# A nanobody against desulfoferrodoxin

Our target is desulfoferrodoxin from Sporomusaceae, possibly a single domain of it: MNFYQCEDCGNIAGLITDNGGKLTCCDKQMAKLEANVMEGSKEKHIPVAVKEDDMLKVSVGASPHKMLPEHYTYWVAVTTEDRDEFVYLKPGMVPEATFPYLGKGTVYAYCNVHGLWKSEI

Our starting nanobody, numbered sequentially rather than by an antibody scheme, is: QVQLVESGGGLVRPGGSLRLSCAASGSISSDYILGWYRQAPGKQRELVARIIIESDIEYADSVKGRFTISRDNAKNAVYLQMNSLKPEDTAVYYCNARRRTNPVGQYWGQGTQVTVSS

Backbone model:
């Protein structure tokens, strides 16, 4: 899934069906979010997914990310062929999320300071 | 809209010190993350230091213990104290600002040159 963010208001849009059109927000073309390219500790940001029975347990990351009001993981997502699921996190939570295991896919984590990060399932 | 102007760059010998200043114009609130980046010739721009809030400061590993970032909200300014300078610190240093909730909405200064040479 491709994610885009408005440089002015910060709105994030995910394209469910991507036909290559340009997205605009606040009268500007939205910036495409590139995963795993921003400065930041990879061990704190790249999501780690472990299959346990019928569940996928996701941690952000191998070393736990900060969960402060000013600096935290906003959401974790799992995208597969059949389903996309989002878990929204708040300051003070453990930086973890649990999903049904649905096969091959991509795990995303978004931090307000360090942007988008991903790993493959 | 934010405008950023850096100053304080120059030529210094190895082991010397410099203090960079960045003056921000416009309304800089506590919602803004302020930082310093640098770019050496032929290299990618890299993070040097960033203040998310006073209790949450990030430094590049290469500058930890030598550089100190600080901000003065009353003066709309951010500073970089650079001690124990090395030739590898030679770069153009850029001031950066963005809202805490929007990592793609960034403002950049024009840069100030720092040269560390015998």
């Amino acid at each position: 899934m491709n994610f885009y963010q408005c440089e002015d208001c910060g709105n994030i849009a995910g394209l469910i069906t991507d036909n290559g059109g340009k997205l605009t927000c606040c009268d500007k073309q939205m910036a495409k979010l590139e995963a795993n390219v921003m400065e930041g500790s990879k061990e704190k940001h790249i999501p780690v997914a472990v299959k346990e029975d019928d569940m996928l347990k996701v941690s952000v990351g191998a070393s736990p990310h900060k969960m402060l009001p000013e600096h935290y993981t906003y959401w974790v997502a799992v995208t597969t062929e059949d389903r996309d699921e989002f878990v929204y996190l708040k300051p003070g939570m453990v930086p973890e999320a649990t999903f049904p295991y649905l096969g091959k896919g991509t795990v995303y984590a978004y931090c307000n300071v360090h942007g988008l990060w991903k790993s493959e399932i | 809209q934010v405008q950023l102007v850096e100053s304080g760059g120059g030529l210094v010998r190895p082991g010397g010190s410099l203090r960079l200043s960045c003056a921000a114009s416009g309304s800089i609130s506590s919602d803004y993350i302020l930082g310093w980046y640098r770019q050496a010739p032929g290299k990618q721009r890299e993070l040097v230091a960033r203040i998310i809030i006073e209790s949450d400061i990030e430094y590049a590993d290469s500058v930890k213990g030598r550089f100190t970032i600080s901000r003065d909200n009353a003066k709309n300014a951010v500073y970089l104290q650079m001690n124990s300078l090395k030739p590898e610190d030679t770069a153009v240093y850029y001031c950066n600002a963005r809202r805490r909730t929007n990592p793609v909405g960034q403002y950049w200064g024009q840069g100030t040159q720092v040269t560390v040479s015998s």

Every structure and every change in binding we discuss is a computed prediction, not a measurement.

## CDR2 and CDR3 against the target's loops

Introduced into this binder, R50W is a predicted setback for binding. R50, in CDR2, only grazes the target's E39, V113 and H114, and with tryptophan there, no reliable pose emerges. A rigid, neutral ring may suit this polar spot less well than a flexible, positive chain. The starting design remains our incumbent, the best so far.

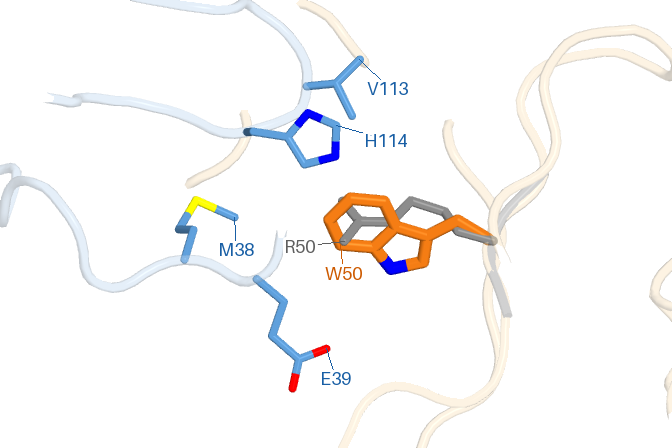
R50W near the target's M38, E39, V113 and H114, with the old side chain gray, the new one orange and target residues blue. Dashes in these pictures mark polar contacts in a single prediction; the description keeps to bonds found in a majority of the models.

For I52R/R99N, the computed verdict is strongly destabilizing for binding. I52 in CDR2 rests against the target's H71 and V113, while R99 in CDR3 just brushes its D8. The variant has no dependable pose. A long, charged arginine could disrupt that packing, but we cannot separate the two edits, and we keep neither.

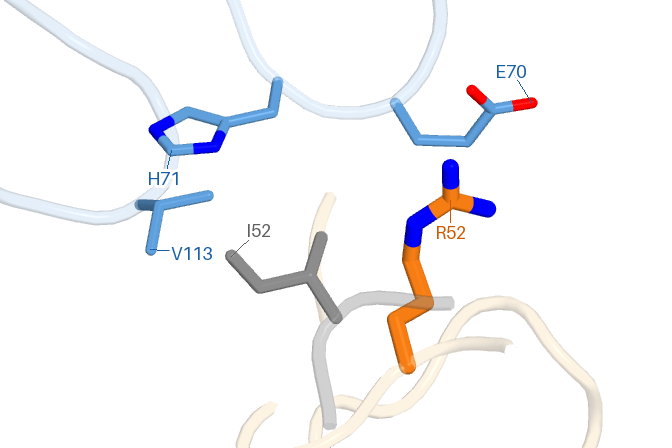
I52R, laid onto the earlier design's pose, beside the target's E70, H71 and V113.

Variant R100A/N102K behaves, in prediction, as a badly compromised binder. In CDR3, R100 lies against the target's E70 and hydrogen-bonds through its backbone to N112. The binder's N102 bonds to the backbone of target C6 and E7 and touches G10. Alanine removes most of one side chain, and lysine replaces a compact amide with a long cation. Either could explain why the pose becomes uncertain, and both are dropped.

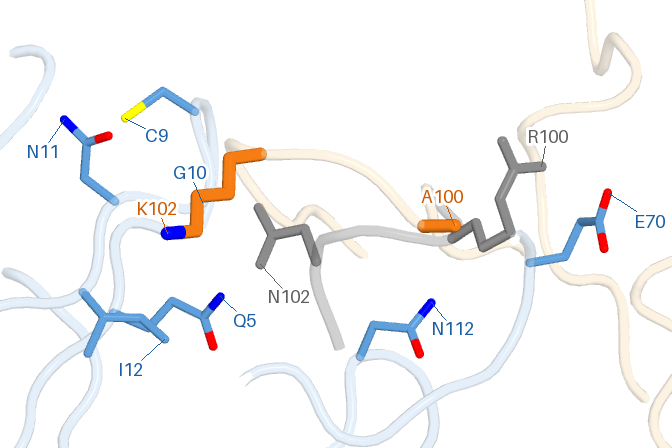
R100A/N102K, laid onto the earlier design's pose, with the target's Q5, C9, G10, E70 and N112.

With E58Y, predicted affinity goes sharply down. E58, in CDR2, hydrogen-bonds to the target's H114, and the tyrosine variant cannot be placed with confidence. Tyrosine can hydrogen-bond too, so I suspect that the size or charge of the carboxylate matters. We keep glutamate.

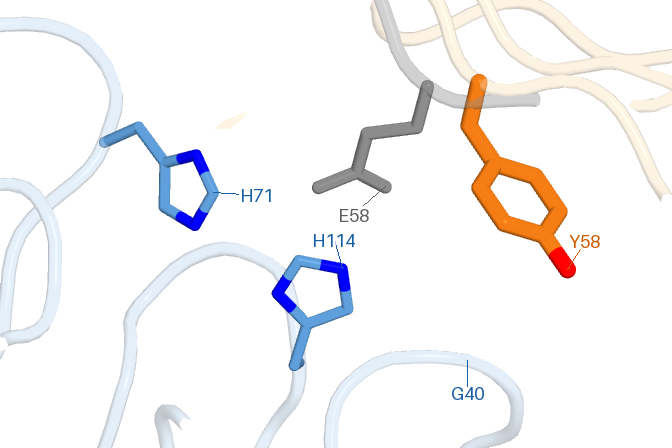
E58Y beside the target's G40, H71 and H114.

R98Y, on this target, is a predicted improvement. R98 in CDR3 leans on the target's V113 and hydrogen-bonds to its backbone. Tyrosine keeps that bond and packs against target M38 instead, plausibly because a ring is a good partner for methionine.

Elsewhere, the binder's R50 gains a bond to target H114, and its T101 gains a backbone bond to target Q5 and packing on Y74, although R100 loses its backbone bond to target N112. This variant becomes the incumbent.

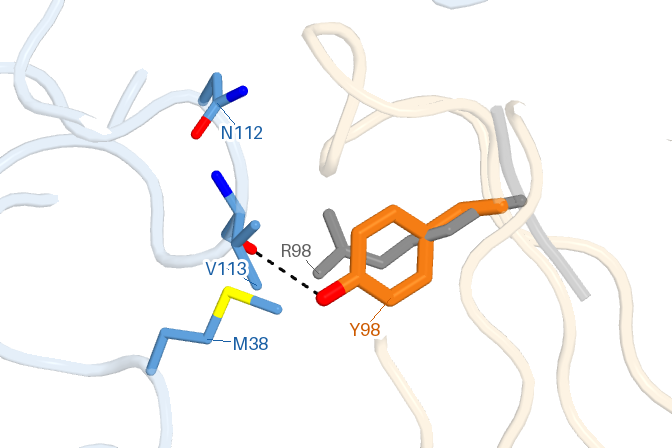
R98Y with the target's M38, N112 and V113.

## CDR3 along the target's strands

Introduced into the incumbent, T101S/P103V is a predicted gain for binding. At 101, serine keeps threonine's backbone bonds to the target's Q5, Y110 and N112, but gives up packing on Y74 and N112. At 103, valine retains proline's contact with target M38, reaches G115 and adds a backbone bond to Q5.

Notice that valine has the backbone NH that proline lacks, which may help the loop lie along the target's strand. The edits arrive together, so they share the credit, and both go forward.

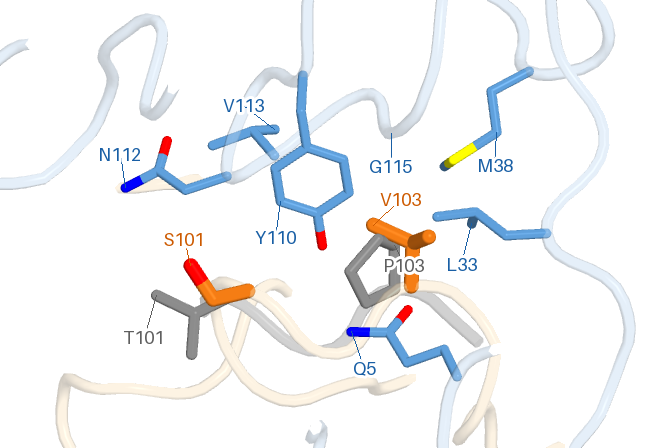
T101S/P103V among the target's Q5, M38, Y110, N112 and G115.

## Around the target's H114 and its charged neighbours

For E58K/G105P, the modelled verdict is strongly destabilizing. The binder's E58 now both bonds to and packs against target H114, while G105 in CDR3 scarcely reaches target E7. Lysine reverses a charge and proline restricts a flexible backbone. With no trustworthy pose, either could be responsible, and the incumbent stays.

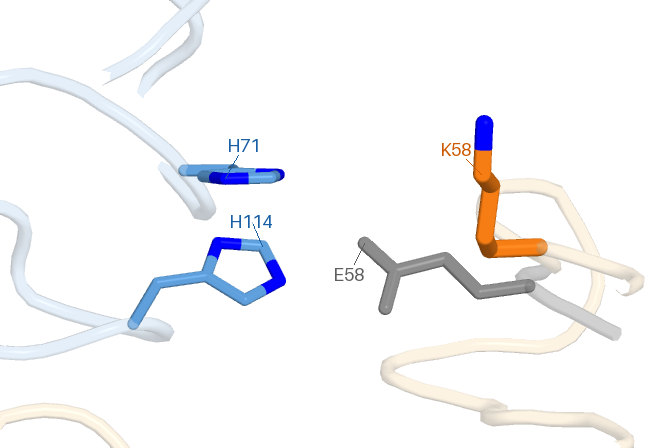
E58K beside the target's H71 and H114.

Variant I53E/D56Y behaves as a weaker binder in the model. In CDR2, I53 packs against the target's E70, and glutamate puts a like charge next to it. D56 has a salt bridge to target K66 and a hydrogen bond to H71; tyrosine trades these for packing on K66, H71 and H114.

The binder's R100 also loses contact with target N112, and S101 its backbone bond to target Y110. Poorer charge matching is a likely cause, and we discard the pair.

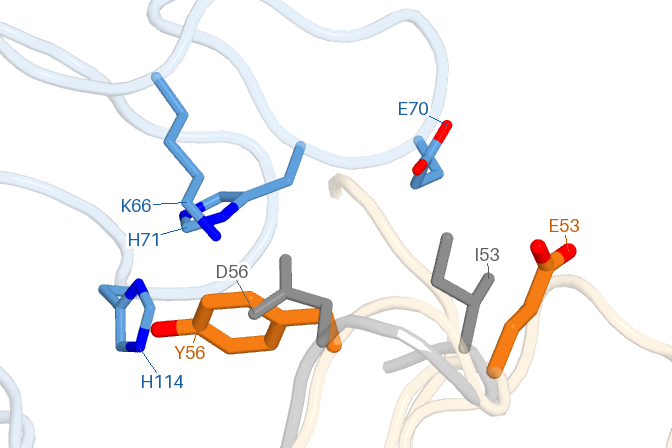
I53E/D56Y with the target's K66, E70, H71 and H114.

With R50Y, predicted affinity goes down. In the incumbent, R50 hydrogen-bonds to the target's H114 and to the backbone of E39. Tyrosine bonds to H114 and packs against it, but lets go of E39. Meanwhile the binder's E58 loses its hold on H114, and R100 its packing on target N112. The ring seems to win its contact at a neighbour's expense, so arginine stays.

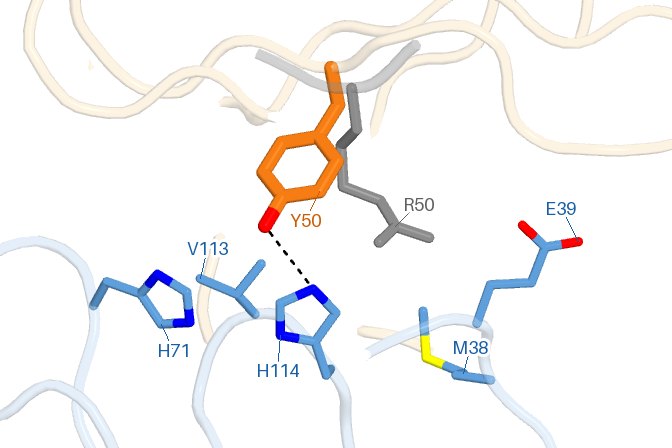
R50Y among the target's M38, E39, H71, V113 and H114.

R50Y/V103Q, on this target, is a large predicted impairment. Here, beyond replacing the arginine that links target E39 and H114, we put a longer, polar side chain where valine meets target M38 and G115. No convincing pose results. Since R50Y alone costs less, glutamine probably adds to the harm, at least in this combination. Neither edit is kept.

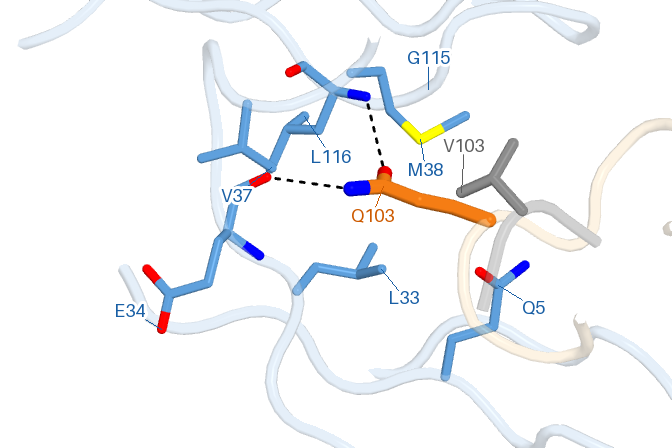
V103Q near the target's Q5, L33, M38 and G115.

Introduced into the incumbent, I53L/D56F is a predicted setback. Leucine hardly reaches the target's E70, where isoleucine sits snugly. Phenylalanine lies against target H71 and H114 but forfeits aspartate's salt bridge to K66 and bond to H71. A new bond from the binder's S55 to target E70 apparently cannot compensate. Again a ring at 56 accompanies a loss, though again with a second edit, and we move on without them.

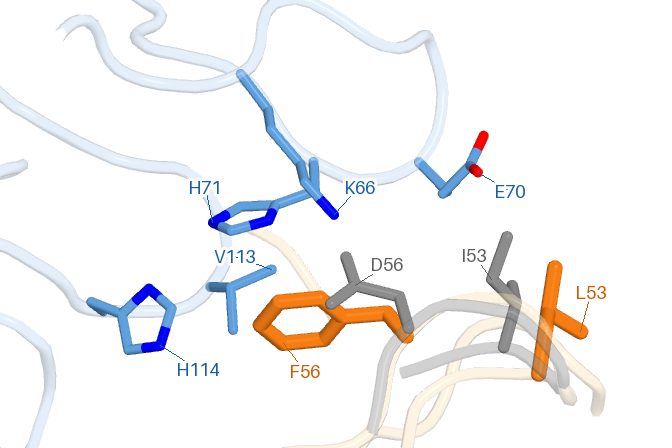
I53L/D56F with the target's K66, E70, H71, V113 and H114.

For R50K, the computed verdict is roughly neutral. Lysine exchanges arginine's hydrogen bonds for a salt bridge with the target's E39. The binder's framework residue L47 loses its backbone bond to that same E39, E58 its packing on target H114, and Y98 its packing on target M38. Set beside the two aromatic substitutions, this suggests that position 50 prefers a flexible cation. The incumbent keeps arginine.

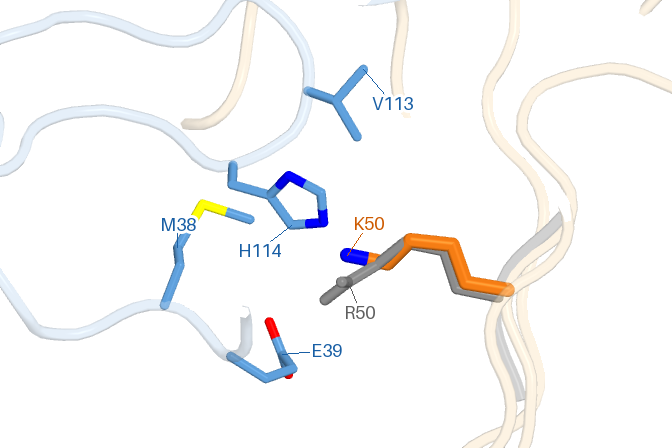
R50K beside the target's M38, E39, V113 and H114.

## CDR3 around the target's M38, N112 and V113

Variant Y98E behaves as a severely compromised binder in prediction. Y98 rests on the target's M38 and bonds to the backbone of V113, and with glutamate no clear pose survives. A carboxylate is probably ill suited to these nonpolar side chains, and it cannot normally donate a hydrogen bond. Tyrosine stays.

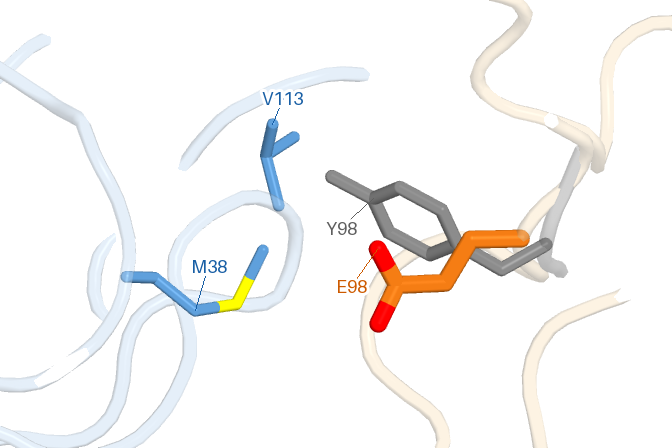
Y98E, laid onto the earlier design's pose, with the target's M38 and V113.

With Y98N, predicted affinity goes down. Asparagine can donate a hydrogen bond, but it seems too short, and it makes no lasting contact with the target. The binder's L47 and R50 also lose their bonds to target E39, and R100 its packing on target N112. Position 98 appears to need reach as well as a donor, so we retain tyrosine.

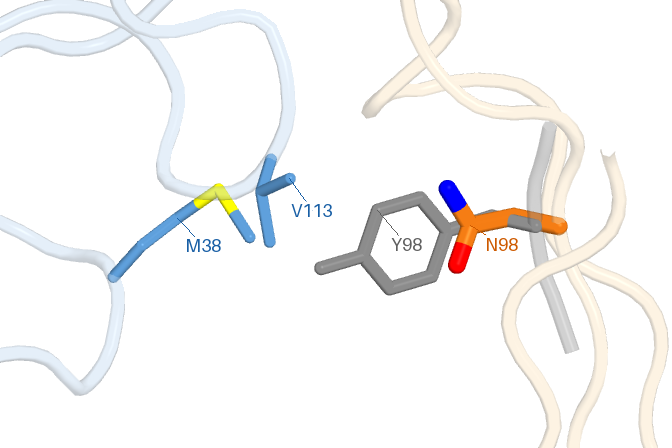
Y98N with the target's M38 and V113.

R100L/G105S, on this target, is a major predicted impairment. R100 bonds to the backbone of target E70 and packs on E70 and N112; leucine keeps only the N112 packing. Serine at 105 gains a bond to the backbone of target E7 and packs there, while the binder's S101 loses its backbone bond to target Y110. Losing polar contacts or glycine's flexibility may matter, but the contacts do not readily explain so large a drop. We keep neither edit.

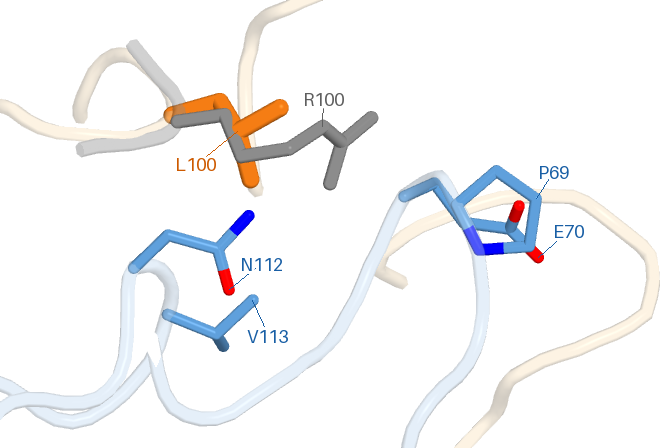
R100L near the target's P69, E70, N112 and V113.

Introduced into the incumbent, I52V/R100S is a predicted improvement for binding. The smaller valine at 52 keeps isoleucine's contact with the target's V113 and adds one with E70. Serine at 100 gives up arginine's hold on target E70 and hydrogen-bonds to N112. Next door, S101 gains a hydrogen bond to target Y110 and packing on N112.

Smaller side chains may let both loops settle closer, though we cannot say which edit does the work. This is our new incumbent.

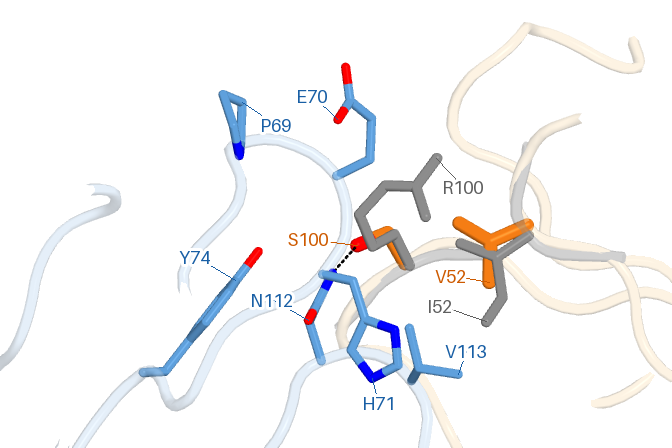
I52V/R100S among the target's E70, H71, Y74, N112 and V113.

For S100G/V103G, the modelled verdict is strongly destabilizing. Glycine removes the serine hydroxyl near target N112 and the valine side chain that covers target M38 and G115, and the pose is no longer reliable. Two glycines probably loosen CDR3 as well, so smaller is not always favored. The incumbent stands.

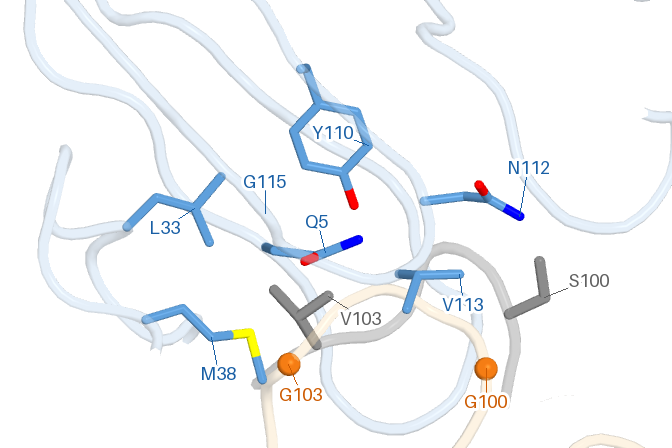
S100G/V103G with the target's Q5, M38, Y110, N112 and G115.

## What this target wants from a binder

Our best design carries I52V/R98Y/R100S/T101S/P103V. It has a confidently modelled interface and is predicted to bind far better than the start.

Its sequence is: QVQLVESGGGLVRPGGSLRLSCAASGSISSDYILGWYRQAPGKQRELVARIVIESDIEYADSVKGRFTISRDNAKNAVYLQMNSLKPEDTAVYYCNAYRSSNVVGQYWGQGTQVTVSS

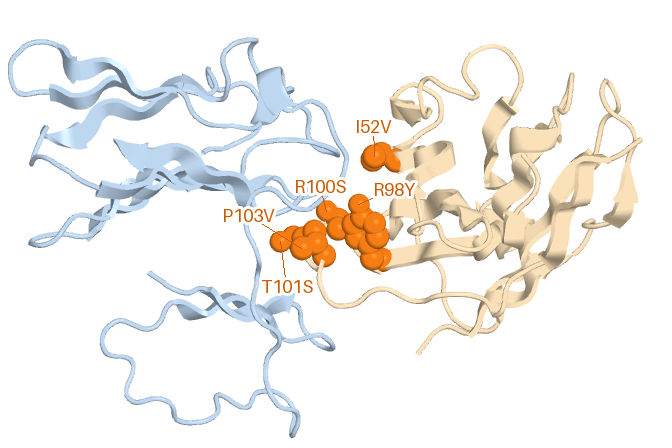
The whole final complex, with the target pale blue, the binder pale orange and the side chains that differ from the start as orange spheres.

In CDR3, the predictions favor tyrosine at 98, long enough to bond to the backbone of target V113. They favor small hydroxyl side chains at 100 and 101, against target N112 and Y110, and a compact hydrophobic residue with a free backbone NH at 103, beside target Q5, M38 and G115. The binder's N102 and V104 complete this stretch along target residues Q5 to E7.

In CDR2, they favor a flexible cation at 50 near target E39, branched hydrophobic residues at 52 and 53 by target V113 and E70, aspartate at 56 for target K66 and H71, and glutamate at 58 for target H114. The binder's I33 and L47, never varied, add packing on target V113 and E39 respectively.

The predictions disfavor aromatic rings at 50 and 58, and glutamate or asparagine at 98. Less certainly, because these come from paired edits, they disfavor rings at 56, an acid facing target E70, long charged residues at 52 or 102, and new glycines in CDR3. Overall, they favor a binder that preserves its polar partnerships in CDR2 and lays the CDR3 backbone closely against the target.